Biochemist: The target is a histidine kinase: MLKKIVEDEYAGNRCHTHEWLNPDSMQVLSAFNRLDGKAFSSTVFFFSDQTLMHIGGGAADQYVVFIAQDVDQSLQTLLSADTPDDQRVELVAGGQSGSYPRYQCVAKERARQALAYFSAYGSADPDLAWEVEG

The starting minibinder is: NSSSSDSDKRYALVVIDGPGEINVPRRVKINAGDPQLEKRIEELLRKIKRILEEDGHVRVLIAAFDQELRERLQELVEEILQ

Structure prediction before any mutation:
Amino acid sequence: MLKKIVEDEYAGNRCHTHEWLNPDSMQVLSAFNRLDGKAFSSTVFFFSDQTLMHIGGGAADQYVVFIAQDVDQSLQTLLSADTPDDQRVELVAGGQSGSYPRYQCVAKERARQALAYFSAYGSADPDLAWEVEG
Amino acid sequence: NSSSSDSDKRYALVVIDGPGEINVPRRVKINAGDPQLEKRIEELLRKIKRILEEDGHVRVLIAAFDQELRERLQELVEEILQ
């Protein structure tokens, strides 16, 4: 089960951080659903102090999801189900507009599936595609 | 005996994404127990500032379990990004 959620809320240029300790499944889902690419565009789900999932975005059904593990120092980025291409997408994550490869921008249902698995097991859902950077 | 393990558990992952790094976001780990912590933070901020100046924009994501380290890095980065 997750140890902490760290949720960033942006109001203009100011960021207010909210923490949820030992969140239940409803709190996890609520935090994910709050992502809107505006006030809420960056939330970290800690499985432990060394293993986390970051979900950014939330506008226009576009999310960027990665898992970071300190022990093996690996980063795993969730890939879209769509055929990869060279296109990039502008989305807001961490309160800042950024350019992301379209193949790393996933829909809400795919992000939710990845979060559900991560919340239970602390790892990447093996039924989804991930790009591993070691 | 156990103080070093507390320091080792307090880290921040900083992910820096700019137009020059198409498929591999740069990532920097900051550990509160690093004897050269201040030097590592200065190096991080200089890198962010360089990317912002060269590319015109930069995105910085900070993931830290420890609240004090997270707030410190957020304030420093926000100062650069205005």

Structural biologist: Every structure and binding effect we discuss is predicted by computation, not measured.

Biochemist: What does leucine in place of the binder's Val58 do?

Structural biologist: Computed binding goes down. Either side chain in this loop only grazes target Gln96, while binder Arg59 gains packing against that glutamine. The contacts don't explain the decline, and the starting design remains the parent.

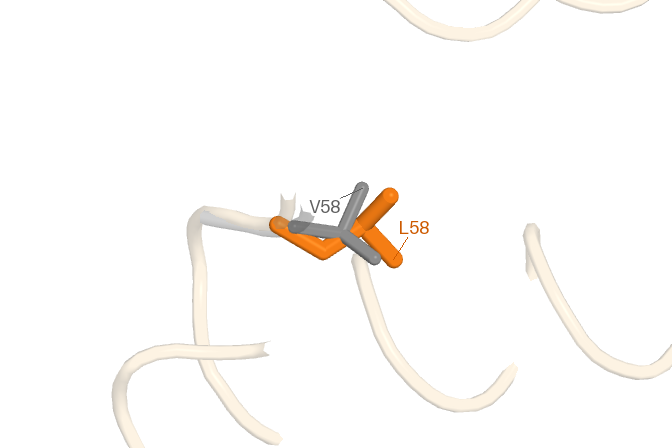
Leucine (orange) in place of binder Val58 (gray), with no target residue, otherwise blue, near enough to show. In every panel, a dashed line is a polar contact in that particular model; the text follows the consensus of the predictions, so the two can differ.

Biochemist: And leucine in place of Arg27, with aspartate in place of Glu78?

Structural biologist: The modelled interaction gets much weaker, and no reliable pose emerges. In the parent, strand residue Arg27 hydrogen-bonds to the target backbone at Gln73 and Glu133 and rests on Leu75, while the binder's helical Glu78 brushes target Cys15. Either mutation could be responsible.

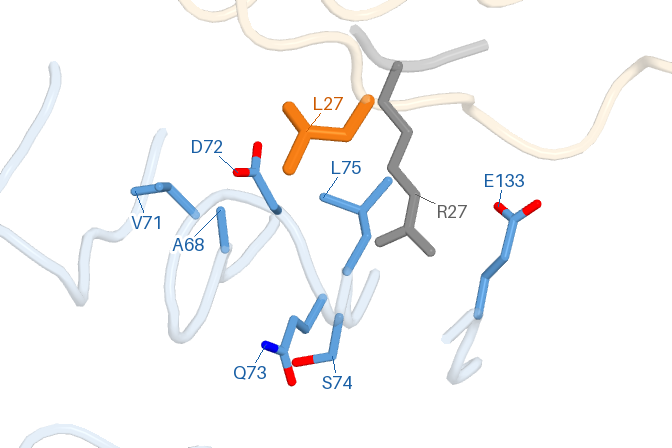
Leucine in place of binder Arg27, with target Gln73, Leu75 and Glu133.

Biochemist: What about glutamine in place of Ile22 and asparagine in place of Val60?

Structural biologist: That pair underperforms badly in silico, with no dependable pose. Both original residues hardly reach the target, so a polar side chain at strand position 60 may instead disturb the binder's own fold.

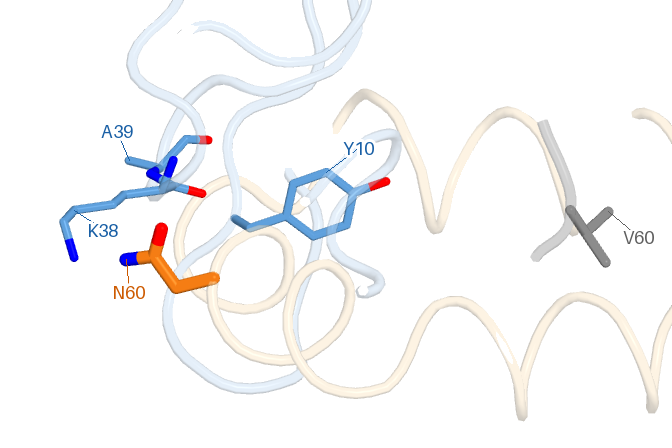
Asparagine in place of binder Val60, overlaid on the parent's pose, with target Tyr10, Lys38 and Ala39.

Biochemist: Next round: methionine in place of Asn23 and arginine in place of Leu81?

Structural biologist: Computed binding holds about level, so the parent stays. Binder position 23 loses its hydrogen bond to target Tyr103, while Arg81 packs against and hydrogen-bonds to target Gln96, which leucine only skims. The effects may cancel.

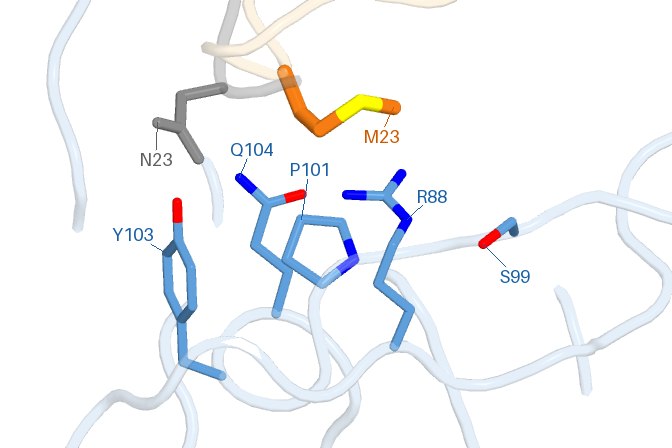
Methionine in place of binder Asn23, with target Arg88, Pro101 and Tyr103.

Biochemist: Glycine in place of Arg27, plus leucine in place of Val60?

Structural biologist: The modelled interaction is essentially unchanged, and neither is kept. Arginine's hydrogen bonds vanish and Leu60 makes no lasting contact, but binder Val24 and Phe65 gain packing on target Glu133 and Ser48, respectively. Those hydrogen bonds appear dispensable here.

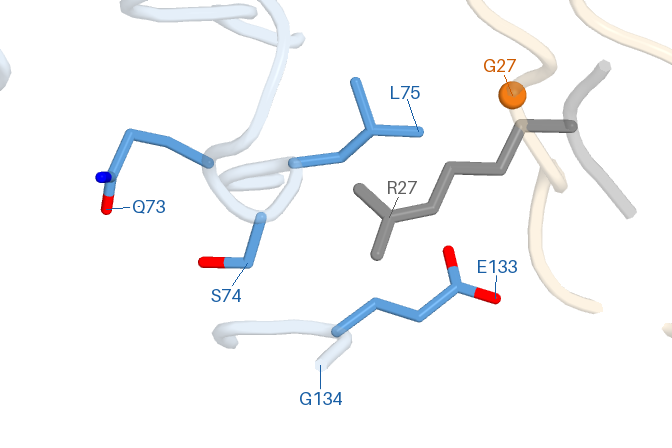
Glycine in place of binder Arg27, with target Gln73, Leu75 and Glu133.

Biochemist: How about threonine in place of Ile22 and leucine in place of Arg27?

Structural biologist: Computed binding goes down sharply, leaving no trustworthy pose. The parent's Ile22 only brushes target Arg88 and Pro101. Leu27 now features in two steep declines, though never alone.

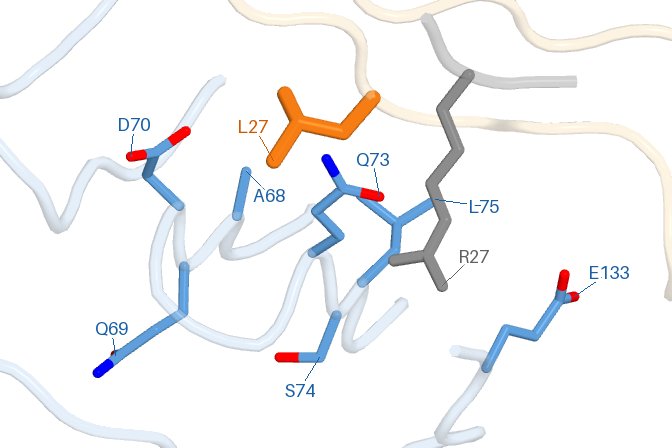
Leucine in place of binder Arg27, with target Gln73, Ser74, Leu75 and Glu133.

Biochemist: And valine in place of Ile22, with isoleucine in place of Arg27?

Structural biologist: This greatly underperforms the parent in silico and cannot be placed with confidence. Since glycine is tolerated at 27, a large aliphatic group may be a poor match for the polar target backbone that arginine engages. The accompanying mutations leave that uncertain.

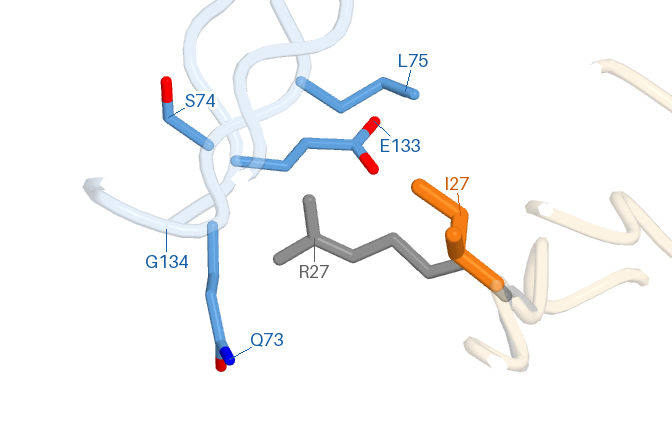
Isoleucine in place of binder Arg27, overlaid on the parent's pose, with target Gln73, Leu75 and Glu133.

Biochemist: What comes of aspartate in place of Ile22 and isoleucine in place of Leu61?

Structural biologist: It roughly ties in silico, so the parent stands. Asp22 gives up a marginal contact. On the binder's third strand, Ile61 keeps leucine's packing against target His54 and adds Phe66, suggesting this aromatic patch accepts different aliphatic shapes.

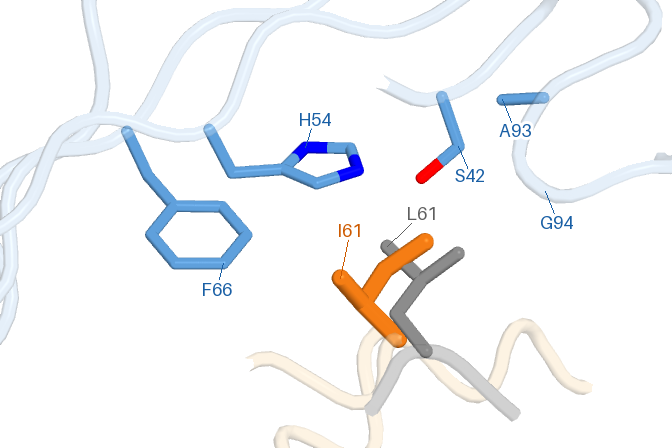
Isoleucine in place of binder Leu61, with target His54, Phe66 and Ala93.

Biochemist: Glutamine in place of Asn23 and isoleucine in place of Arg70?

Structural biologist: The modelled interaction gets far weaker, without a convincing pose. The parent's helical Arg70 lies against target Val6 and forms a salt bridge with Glu19. Isoleucine cannot pair with an acid, a plausible cause, although Gln23 might also disrupt the bond to target Tyr103.

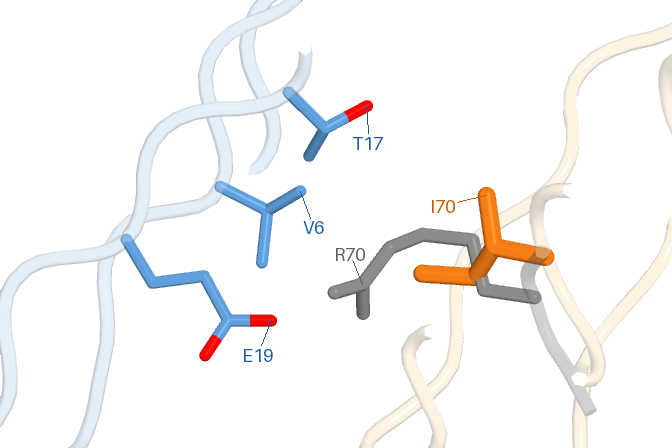
Isoleucine in place of binder Arg70, with target Val6, Thr17 and Glu19.

Biochemist: What about lysine in place of both Val24 and Arg70?

Structural biologist: Computed binding goes up, making this the parent. Lys70 trades arginine's contacts for a salt bridge with target Asp8 and packing on Thr17, so positive charge seems to suit this acidic patch. Lys24, like valine, merely grazes target Glu133, and binder Phe65 picks up target Ser48. Neither mutation can take sole credit.

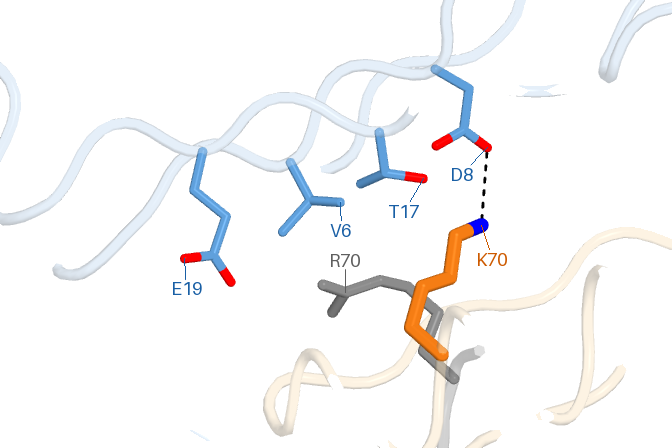
Lysine in place of binder Arg70, with target Val6, Asp8, Thr17 and Glu19.

Biochemist: Next round: asparagine in place of Arg59?

Structural biologist: It outperforms the parent in silico and is carried forward. Arginine packs against target Gln96 and Tyr100 and hydrogen-bonds to the tyrosine. Asparagine still leans on Tyr100 but bonds to the backbone of target Ser99; its short amide probably fits well between the binder and target strands. Elsewhere, binder Asp8 and Tyr11 gain hydrogen bonds to target Gln50 and Asp49, respectively, though binder Lys9 nears the like-charged target Lys3.

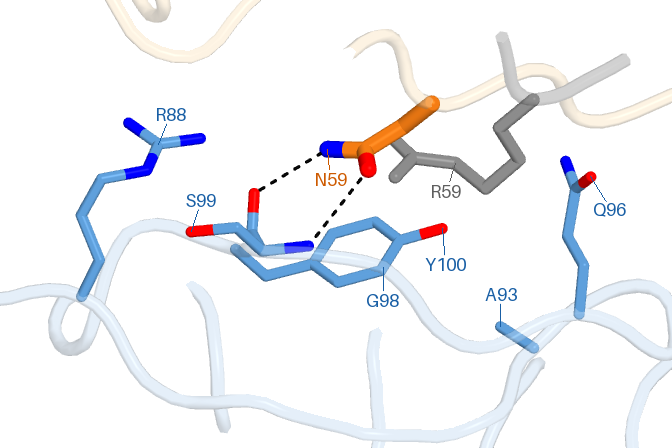
Asparagine in place of binder Arg59, with target Gln96, Ser99 and Tyr100.

Biochemist: Serine in place of Ala64, with histidine in place of Glu71?

Structural biologist: The modelled interaction gets stronger, and both are kept. Position 64 still scarcely reaches the target. His71 hydrogen-bonds to target Thr17, whereas glutamate has no steady partner. Along the same helix, Lys70 also bonds to Thr17, and Gln74 to target Asp8 and Tyr10. This polar network may explain the pair's gain.

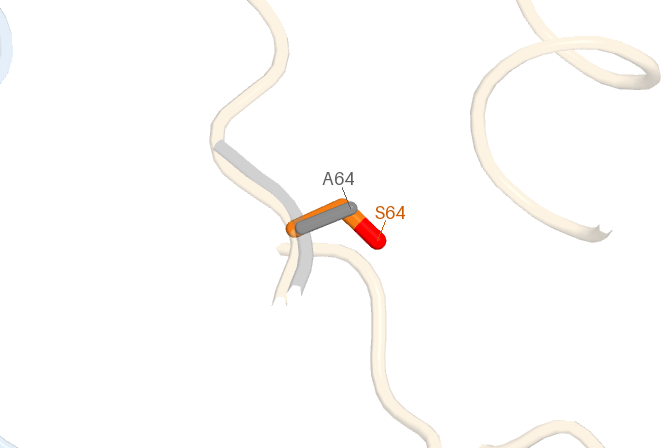
Serine in place of binder Ala64, with no target residue near enough to show.

Biochemist: How do glutamine in place of Asp17 and asparagine in place of Phe65 fare?

Structural biologist: Computed binding goes up, and both join the parent. Strand position 17 exchanges a salt bridge with target Arg88 for packing on Pro101 and a hydrogen bond to Gln104. Loop residue Asn65 keeps target Phe46 but releases Lys4 and Asp49. Binder Asp8 and Lys9 lose contacts too, including the approach to target Lys3, so reduced repulsion might contribute.

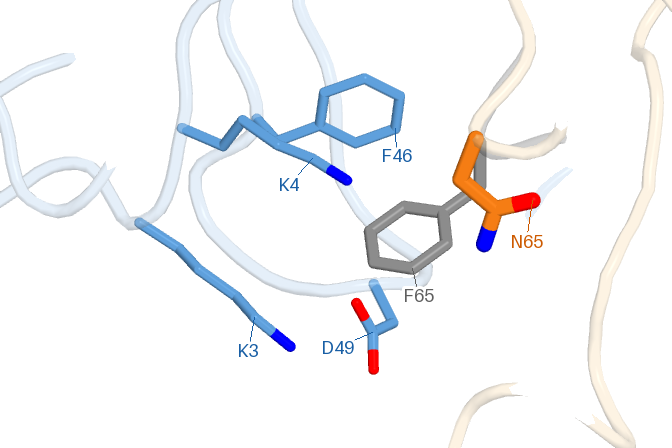
Asparagine in place of binder Phe65, with target Lys3, Lys4, Phe46 and Asp49.

Biochemist: Proline in place of Arg27 and valine in place of Leu61?

Structural biologist: Computed binding hardly moves, and the parent is retained. Pro27 keeps packing on target Leu75 but loses arginine's polar links to Asp72 and Glu133. Val61 covers target His54, Phe66 and Ala93 just as leucine does. The preserved packing may be enough.

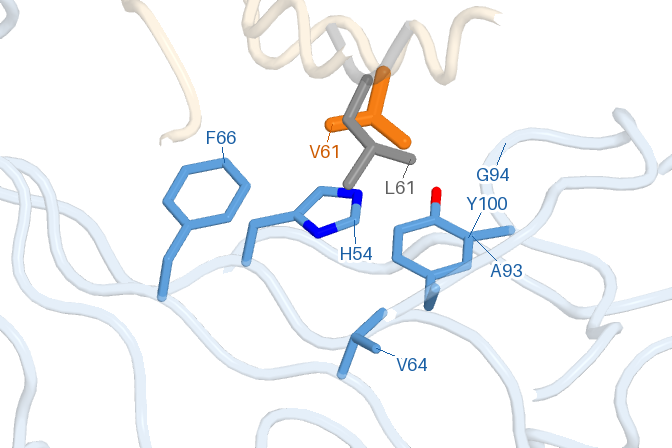
Valine in place of binder Leu61, with target His54, Phe66 and Ala93.

Biochemist: And aspartate in place of Ile22, with glutamine in place of Glu78?

Structural biologist: This pair outperforms in silico and becomes the parent. Asp22 gives up packing on target Pro101 and only skims Tyr103, while Gln78 settles against target Asn13, which glutamate hardly reaches. Binder His57 and Gln74 gain packing on target Ser99 and Cys15, respectively. A neutral amide may seat the helix better, but its effect isn't isolated.

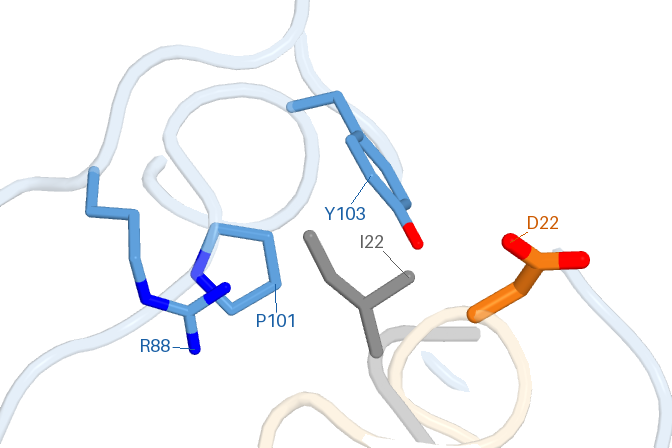
Aspartate in place of binder Ile22, with target Arg88, Pro101 and Tyr103.

Biochemist: What about phenylalanine in place of Asn59 and asparagine in place of Gln82?

Structural biologist: The modelled interaction gets much weaker, so neither is kept. Phe59 still meets target Tyr100, but its ring cannot hydrogen-bond to the Ser99 backbone, and binder Gln17 loses its bond to target Gln104. Terminal position 82 sheds only a faint contact with target Asn13, making Phe59 the likelier cause.

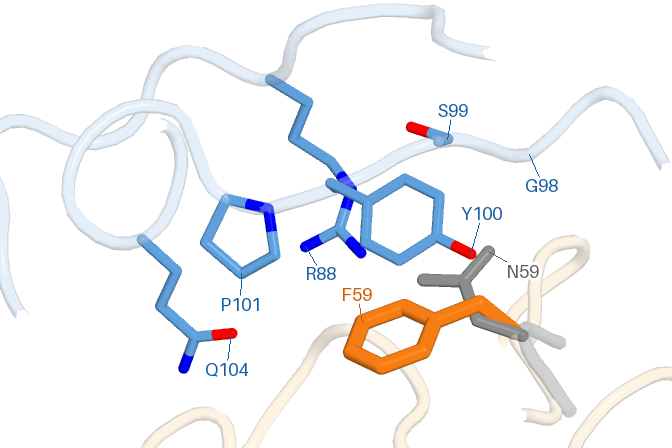
Phenylalanine in place of binder Asn59, with target Ser99, Tyr100 and Gln104.

Biochemist: Which design ranks highest overall?

Structural biologist: The parent that adds Asp22 and Gln78 far outperforms the start in silico, with a confidently predicted interface: NSSSSDSDKRYALVVIQGPGEDNKPRRVKINAGDPQLEKRIEELLRKIKRILEEDGHVNVLIASNDQELKHRLQELVQEILQ

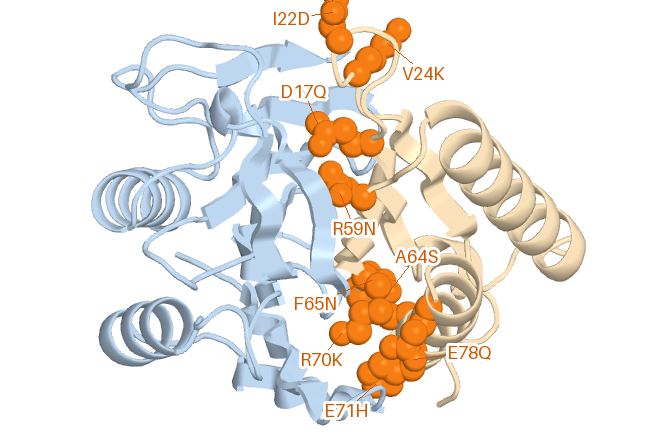
The final complex, with the target pale blue, the binder pale orange and side chains differing from the start as orange spheres.

Biochemist: So what does this target want from a binder?

Structural biologist: The predictions favor a nonpolar center with polar contacts around it. Binder Val15, Ala63 and an aliphatic residue at 61 cover target Val44, Leu52, His54 and Phe66. The clearest single preference is asparagine at binder position 59, bonding to the target's Ser99 backbone.

On the binder helix, they favor a positive charge at 70 and hydrogen-bonding side chains at 71 and 74, facing target Asp8, Tyr10 and Thr17. Amides at binder positions 17, 65 and 78 also fare well, though each arrives with another mutation.

With the same caveat about pairs, the predictions argue against leucine or isoleucine at binder position 27, phenylalanine at 59, asparagine at 60 and isoleucine at 70.